# Shaping a minibinder for an SCP-2 family protein

Our target is an SCP-2 sterol transfer family protein from Actinomycetes: MTAIDDFFADLERRGHEPMLRRLSATVRWDILDGDRTEHRLVRIDHGDLRVAVSDEPADCVIIAERAVCDDVVSGRTSALAALLRGAAAIDGDFELMVLAQRLFPRTSGGSAGRAVAAAGGPPS

Our starting binder, a miniprotein of 66 residues, is: SNEEEIKKLLKKILKIAKEKGDDYGLFDPQFFEDLKDGVESFSDPKVVKIQAKIIKKLLEMVEKIQ

Predicted complex (target, then binder):
Amino acid sequence: MTAIDDFFADLERRGHEPMLRRLSATVRWDILDGDRTEHRLVRIDHGDLRVAVSDEPADCVIIAERAVCDDVVSGRTSALAALLRGAAAIDGDFELMVLAQRLFPRTSGGSAGRAVAAAGGPPS
Amino acid sequence: SNEEEIKKLLKKILKIAKEKGDDYGLFDPQFFEDLKDGVESFSDPKVVKIQAKIIKKLLEMVEKIQ
Repeated sequence: MTAIDDFFADLERRGHEPMLRRLSATVRWDILDGDRTEHRLVRIDHGDLRVAVSDEPADCVIIAERAVCDDVVSGRTSALAALLRGAAAIDGDFELMVLAQRLFPRTSGGSAGRAVAAAGGPPS
Repeated sequence: SNEEEIKKLLKKILKIAKEKGDDYGLFDPQFFEDLKDGVESFSDPKVVKIQAKIIKKLLEMVEKIQ
């Protein structure tokens, strides 16, 4: 099970993103791995999230090497940062890519910052 | 240089986002640290032109936050 697989499985398990409740669109990731391309389609329907392994047309397509996708789903970088350094490409609606970043982990200066903020639990 | 222009635009976007109260939480300090890192990692002129287009799009989006 890869970090990419874990991310998309978790996204489908989450099922709904309230911040995107006014959005209905599709975002597809094309994950390049040598001569092969994996496809992950995220369908957003008024914030309801579904994920499929599909190469059907989407409103926004994000294209990157597997290593770059690993960094994005792990929160080490963002899709937008990868795009800015030329490590990713986009086809379609750019604003959807920016909005869809709500679905990805947020880096808060490191893993420790995110873990503490998200948990809201006892410090140690 | 083109890299310096991009950095100026990134700072402008950050300032506007802070002033307008970003409803989506898209333009927080970590987001801009990621963008700055992306710009500083590579300075190929072809990539810099793409960066400029993307950053101007981001500026347009941020200015519409009202």

The site we are looking at is mostly helical. Target residues L80, A81, L83, L84, F94, V98 and L99 are nonpolar, while R85, E95, Q101 and R102 add charged and polar groups. The target's loops supply M19, T77, S78, G86, R106 and T107.

All structures and binding effects here come from computation, and none has been tested in the laboratory. Mutations always refer to the binder, and we compare each candidate with the parent sequence, the best design up to that point. At the outset, the model cannot place the binder on the target with any certainty.

## The third helix and the loop after the first

We begin with V47T, which is predicted to leave binding about the same. Threonine keeps the branched shape of valine and adds a hydroxyl to the third helix. Neither version has a reliable position on the target, so we have no contacts to compare, and the parent sequence stays.

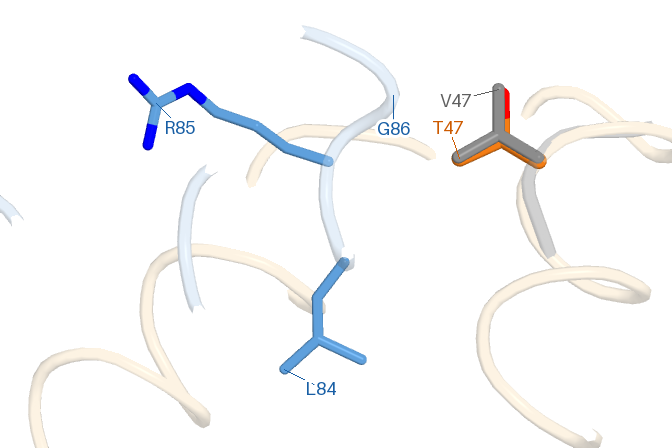
V47T is shown near target L84, R85 and G86, with the old side chain in gray, the new one in orange and the target's residues in blue. The close-ups each come from a single predicted structure, whose polar contacts are dashed; the discussion ignores those that don't recur across predictions.

The next candidate, D23E+Y24R+V47D+K64E, is also expected to make little difference to affinity. It redistributes charge in the loop and along the third helix, yet the binder's placement remains unresolved. We set it aside.

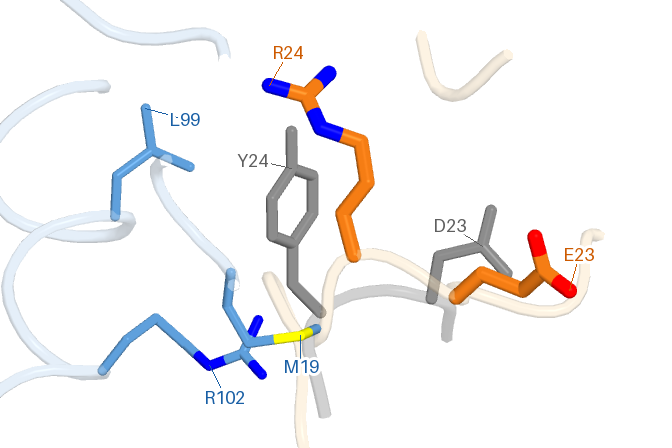
Y24R and D23E are shown with target M19, L99 and R102.

L58Y is predicted to impair binding. A leucine in the third helix becomes a larger aromatic residue with a polar tip. It may fit less well, but with no dependable complex before or after, contacts cannot tell us why. We keep the leucine.

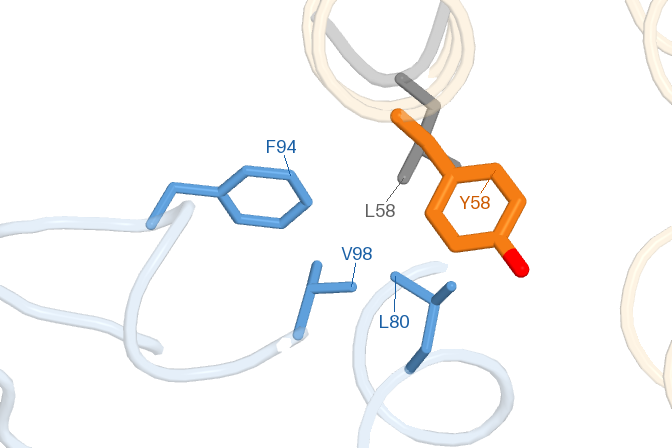
L58Y is shown with target L80, F94 and V98.

With G25E, predicted binding is essentially unchanged. The model can now place the binder, and loop residue E25 forms a backbone hydrogen bond to target R102. A backbone bond does not require a glutamate side chain, and with no overall gain we retain glycine.

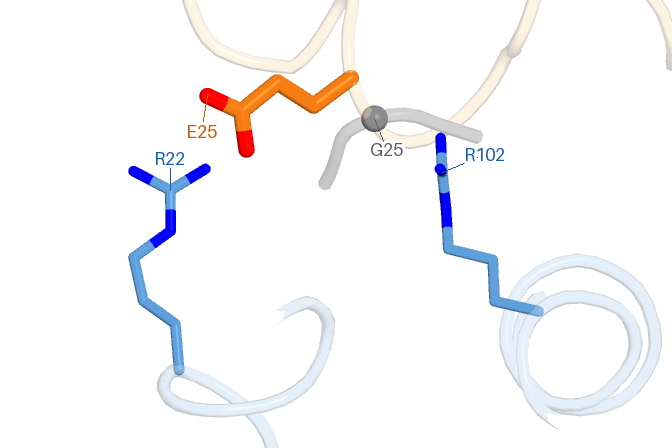
G25E is shown with target R22 and R102, with the old binder laid onto the new pose.

## The second helix and its neighboring loop

F31H+G38L has no appreciable effect on predicted affinity. One mutation makes an aromatic ring more polar, and the other adds a nonpolar side chain where there was none. This candidate's placement is as uncertain as that of the parent sequence, so we learn little about either position and keep neither mutation.

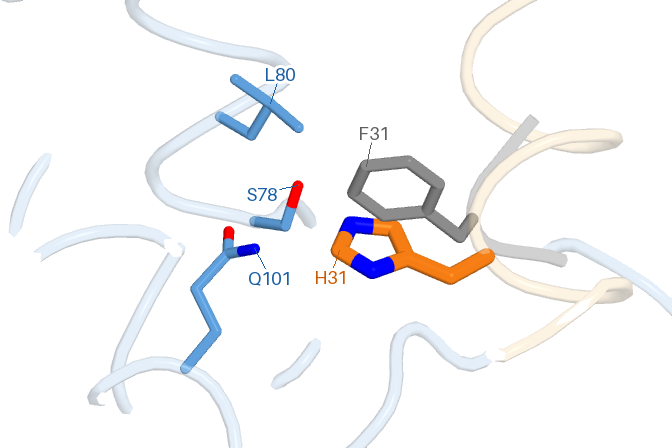
F31H is shown with target S78, L80 and Q101.

D34N is predicted to improve binding. The binder now takes up a defined position, with N34 in the second helix resting against target T77. Asparagine is about the size of aspartate, but it is neutral and can donate hydrogen bonds. We can infer that an amide suits this polar, uncharged spot better than a carboxylate, which is costly to remove from water. This candidate becomes the parent sequence.

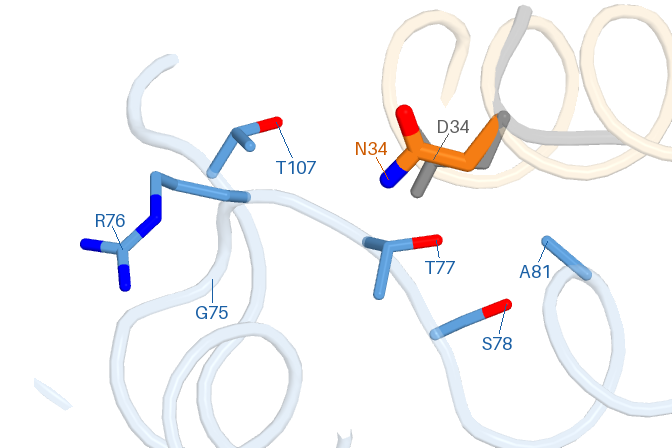
D34N is shown with target G75, R76, T77, S78, A81 and T107.

L14R+D22L+L26T+E33A is expected to enhance affinity. Binder positions 14 and 33 make no lasting contact in either version. In the loop, position 22 gives up a glancing contact with target M19, while the new T26 brushes target M19, V98 and L99.

The whole binder also shifts. Its F31 gains packing against target V98, and its K64 forms a salt bridge with target E95. In exchange, binder Y24, D28 and L58 lose their packing against target L99, R106 and L80, respectively. The benefit may come from this new seating, but we cannot credit any single mutation. All four enter the parent sequence.

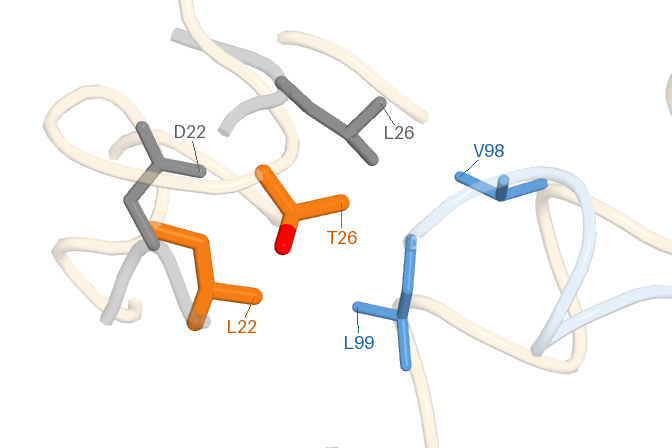
L26T and D22L are shown with target V98 and L99, with the old binder laid onto the new pose.

## The face of the second helix

The F31L candidate is predicted to bind worse. In the parent sequence, the phenylalanine ring lies against target L80 and V98, whereas leucine only grazes target L80 and Q101. Both side chains are hydrophobic, so the likely problem is size and shape: leucine does not fill the space as the broad ring does. F31 stays.

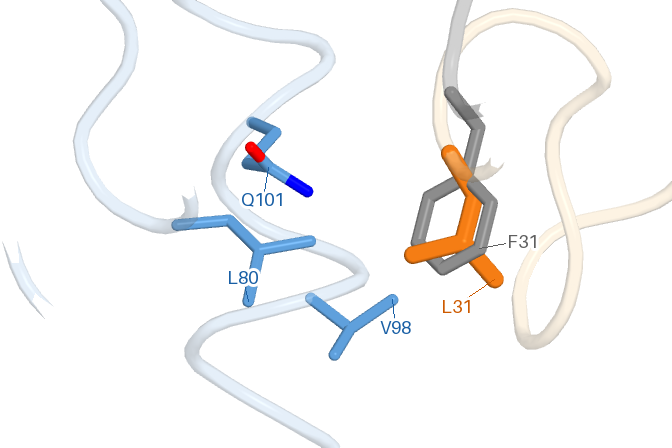
F31L is shown with target L80, V98 and Q101.

D28A+S41H is predicted to diminish binding sharply. Beforehand, binder D28 in the loop lightly touches target R102, and binder S41 in the second helix lightly touches target R85. Afterward, the model finds no settled arrangement. Losing a negative charge near one arginine could matter, as could adding bulk near the other, but such faint contacts do not fully explain the drop. We discard the pair.

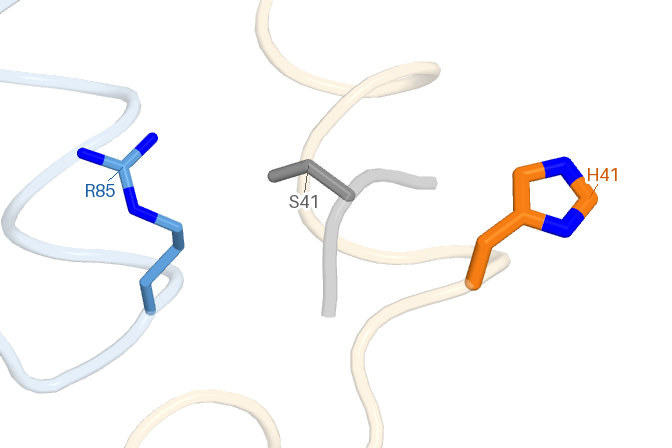
S41H is shown near target R85, with the variant laid onto the earlier design's pose.

For F31E+L35P+I55V+K64M, we expect a large loss of affinity. All four original residues engage the target: F31 packs against its L80 and V98, L35 against its L80, and I55 against its L84, while K64 pairs with its E95. The candidate no longer docks in a defined way.

There are several plausible causes. Glutamate brings charge to a nonpolar patch, proline disrupts helical hydrogen bonding, valine shortens a packing side chain, and methionine cannot form a salt bridge. We cannot separate them, and the parent sequence stands.

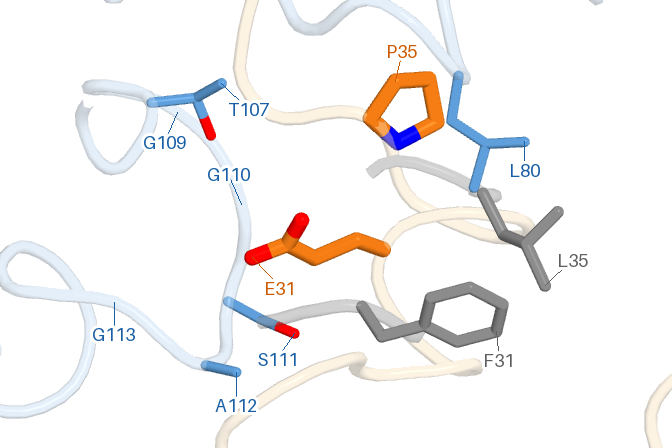
F31E and L35P are shown with target L80, T107 and the stretch from G109 to G113, with the variant laid onto the earlier design's pose.

L35I is predicted to boost binding. Leucine at this second-helix position packs against target L80, and isoleucine reaches target L84 as well. The two have the same atoms but branch at different points, which suggests that isoleucine is the better shape for this surface. Elsewhere, binder D28 gains a salt bridge with target R106, and binder F31 loses its packing against target V98. We carry I35 forward.

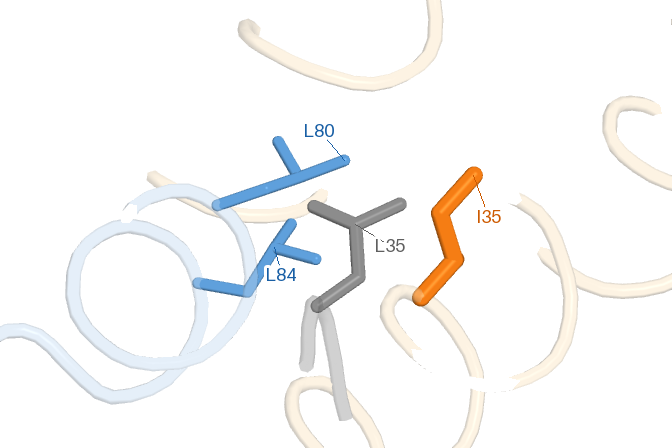
L35I is shown with target L80 and L84.

## The periphery of the interface

E19K+E60K is expected to reduce affinity. These positions, in the first and third helices, have no persistent target contact before or after, so contacts do not explain the result. Two charge reversals make the binder considerably more positive, which might be unfavorable near the site's arginines, though that is conjecture. Both glutamates stay.

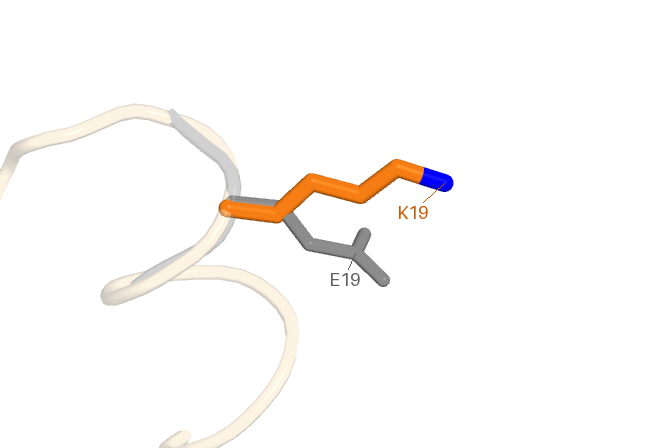
E19K is shown with the old binder laid onto the new pose, and no target residue is close enough to be drawn.

The L10I+Y24K candidate is predicted to bind much better. Position 10, in the first helix, stays clear of the target, and position 24, in the loop, barely reaches target R102 as either tyrosine or lysine. The contacts offer no explanation for so large a gain. An effect on the binder's own packing or loop shape is possible, but we cannot assign it to either mutation. Both join the parent sequence.

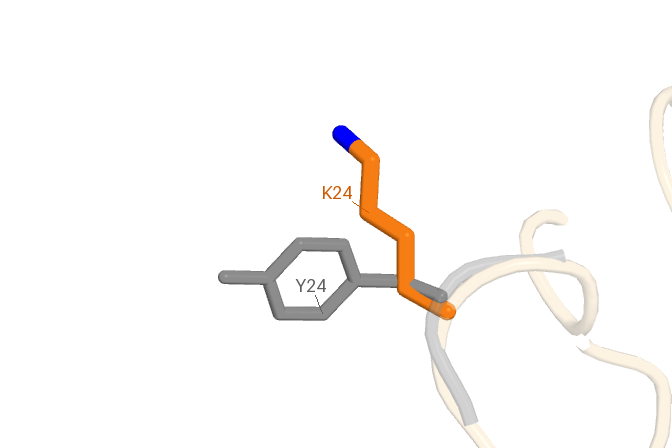
Y24K is shown, with no target residue close enough to be drawn.

## The central helices and their edges

F31L+I50L is predicted to impair binding severely. In the current parent sequence, F31 again packs against both target L80 and V98, and I50 in the third helix just touches target L83. With both mutations, the binder loses its defined placement. F31L was unfavorable on its own earlier, so it probably contributes, although we cannot say how much I50L adds. We keep neither.

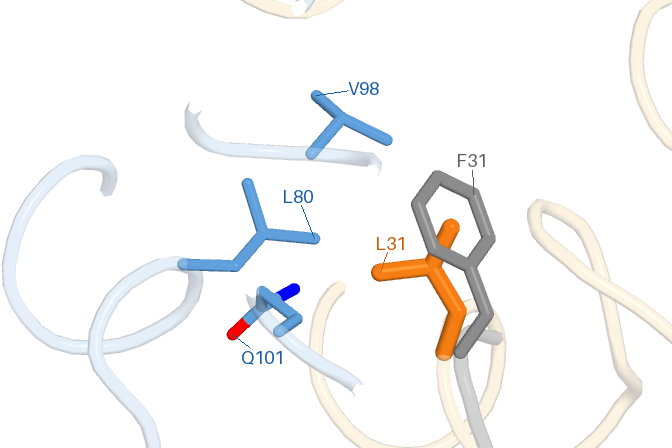
F31L is shown with target L80, V98 and Q101, with the variant laid onto the earlier design's pose.

With I35Q, the candidate is predicted to bind far worse. Isoleucine sits against target L80 and L84, and with glutamine in its place the model cannot settle on a complex. Those leucine side chains offer an amide no hydrogen-bonding partner. Taken with the leucine and proline variants, this suggests that position 35 needs a well-fitted nonpolar side chain on an intact helix. I35 stays.

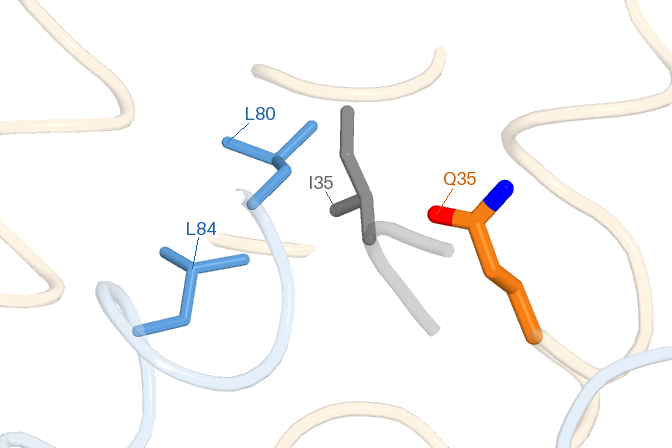
I35Q is shown with target L80 and L84, with the variant laid onto the earlier design's pose.

D37Y+V39F+E40N+S41E, all in the second helix, is expected to reduce affinity greatly. Binder D37 hydrogen-bonds to target T77, packs against target A81 and forms a salt bridge with target R85. Tyrosine keeps only the packing. Binder V39 packs against target L84, which the larger phenylalanine merely skims.

Position 40 stays out of contact, and position 41 only grazes target R85 either way, so the new glutamate does not replace the lost salt bridge. The changes at 37 and 39 are the likeliest causes, though neither is tested alone. We keep the parent sequence.

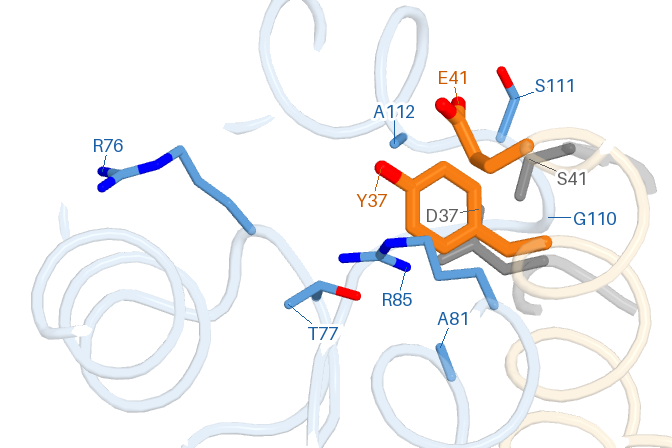
D37Y and S41E are shown with nearby target residues, including R76, T77, A81 and R85.

P29D leaves predicted binding roughly where it is. Neither residue holds a contact with the target from this spot at the start of the second helix, where both proline and aspartate are generally comfortable. With nothing gained, we retain proline.

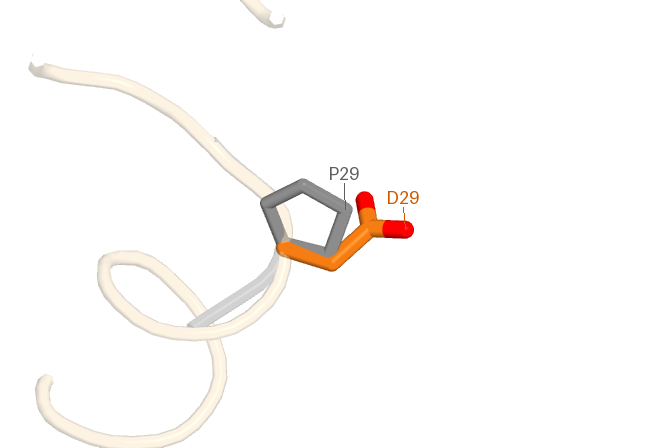
P29D is shown, with no target residue close enough to be drawn.

## The complex as a whole

The best design carries L10I+L14R+D22L+Y24K+L26T+E33A+D34N+L35I. It is predicted to bind far better than the starting sequence, and its modeled interface is well defined.

Its sequence is: SNEEEIKKLIKKIRKIAKEKGLDKGTFDPQFFANIKDGVESFSDPKVVKIQAKIIKKLLEMVEKIQ

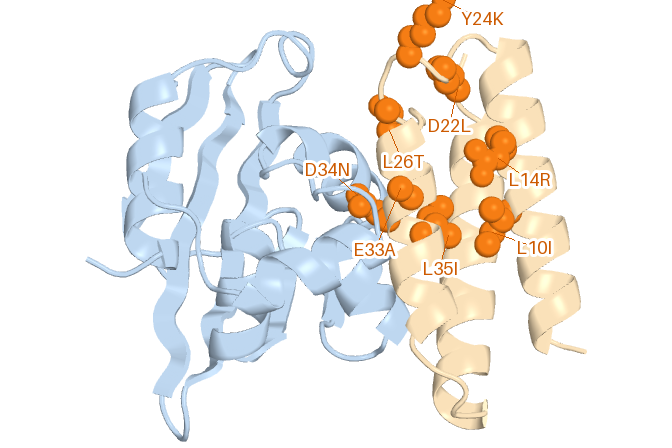
The whole final complex is shown with the target in pale blue, the binder in pale orange and the side chains that differ from the start as orange spheres.

## What this target wants from a binder

The predictions favor a closely fitted hydrophobic face built from the binder's second and third helices. Single mutations give the clearest evidence: a large aromatic ring at binder position 31 against target L80 and V98, and isoleucine at 35 against target L80 and L84.

Around these, binder V39 and I55 pack on target L84, and binder I54 covers target L83, L84 and F94. Binder K57 and L58 lie against target F94, M61 spans target E95, V98 and L99, and V47 rests on target R85. Support for these residues comes mainly from the modeled structure.

At the rim, the predictions favor matched polar groups. Binder position 34 prefers a neutral amide to a carboxylate, and in the final model N34 rests on target S78 and hydrogen-bonds to target T107. Binder Q30 also bonds to target T107, Q51 to the backbone of target L84, and G25, through its own backbone, to target R102. Acidic binder residues D28 and D37 pair with target R102 and R85, and binder K64 pairs with target E95.

The predictions argue against a smaller side chain at binder position 31, a polar one at 35, and combinations that break the second helix or remove the rim's charge pairs. They also caution against treating residues with little or no contact as free to change, since mutations there move predicted binding in both directions.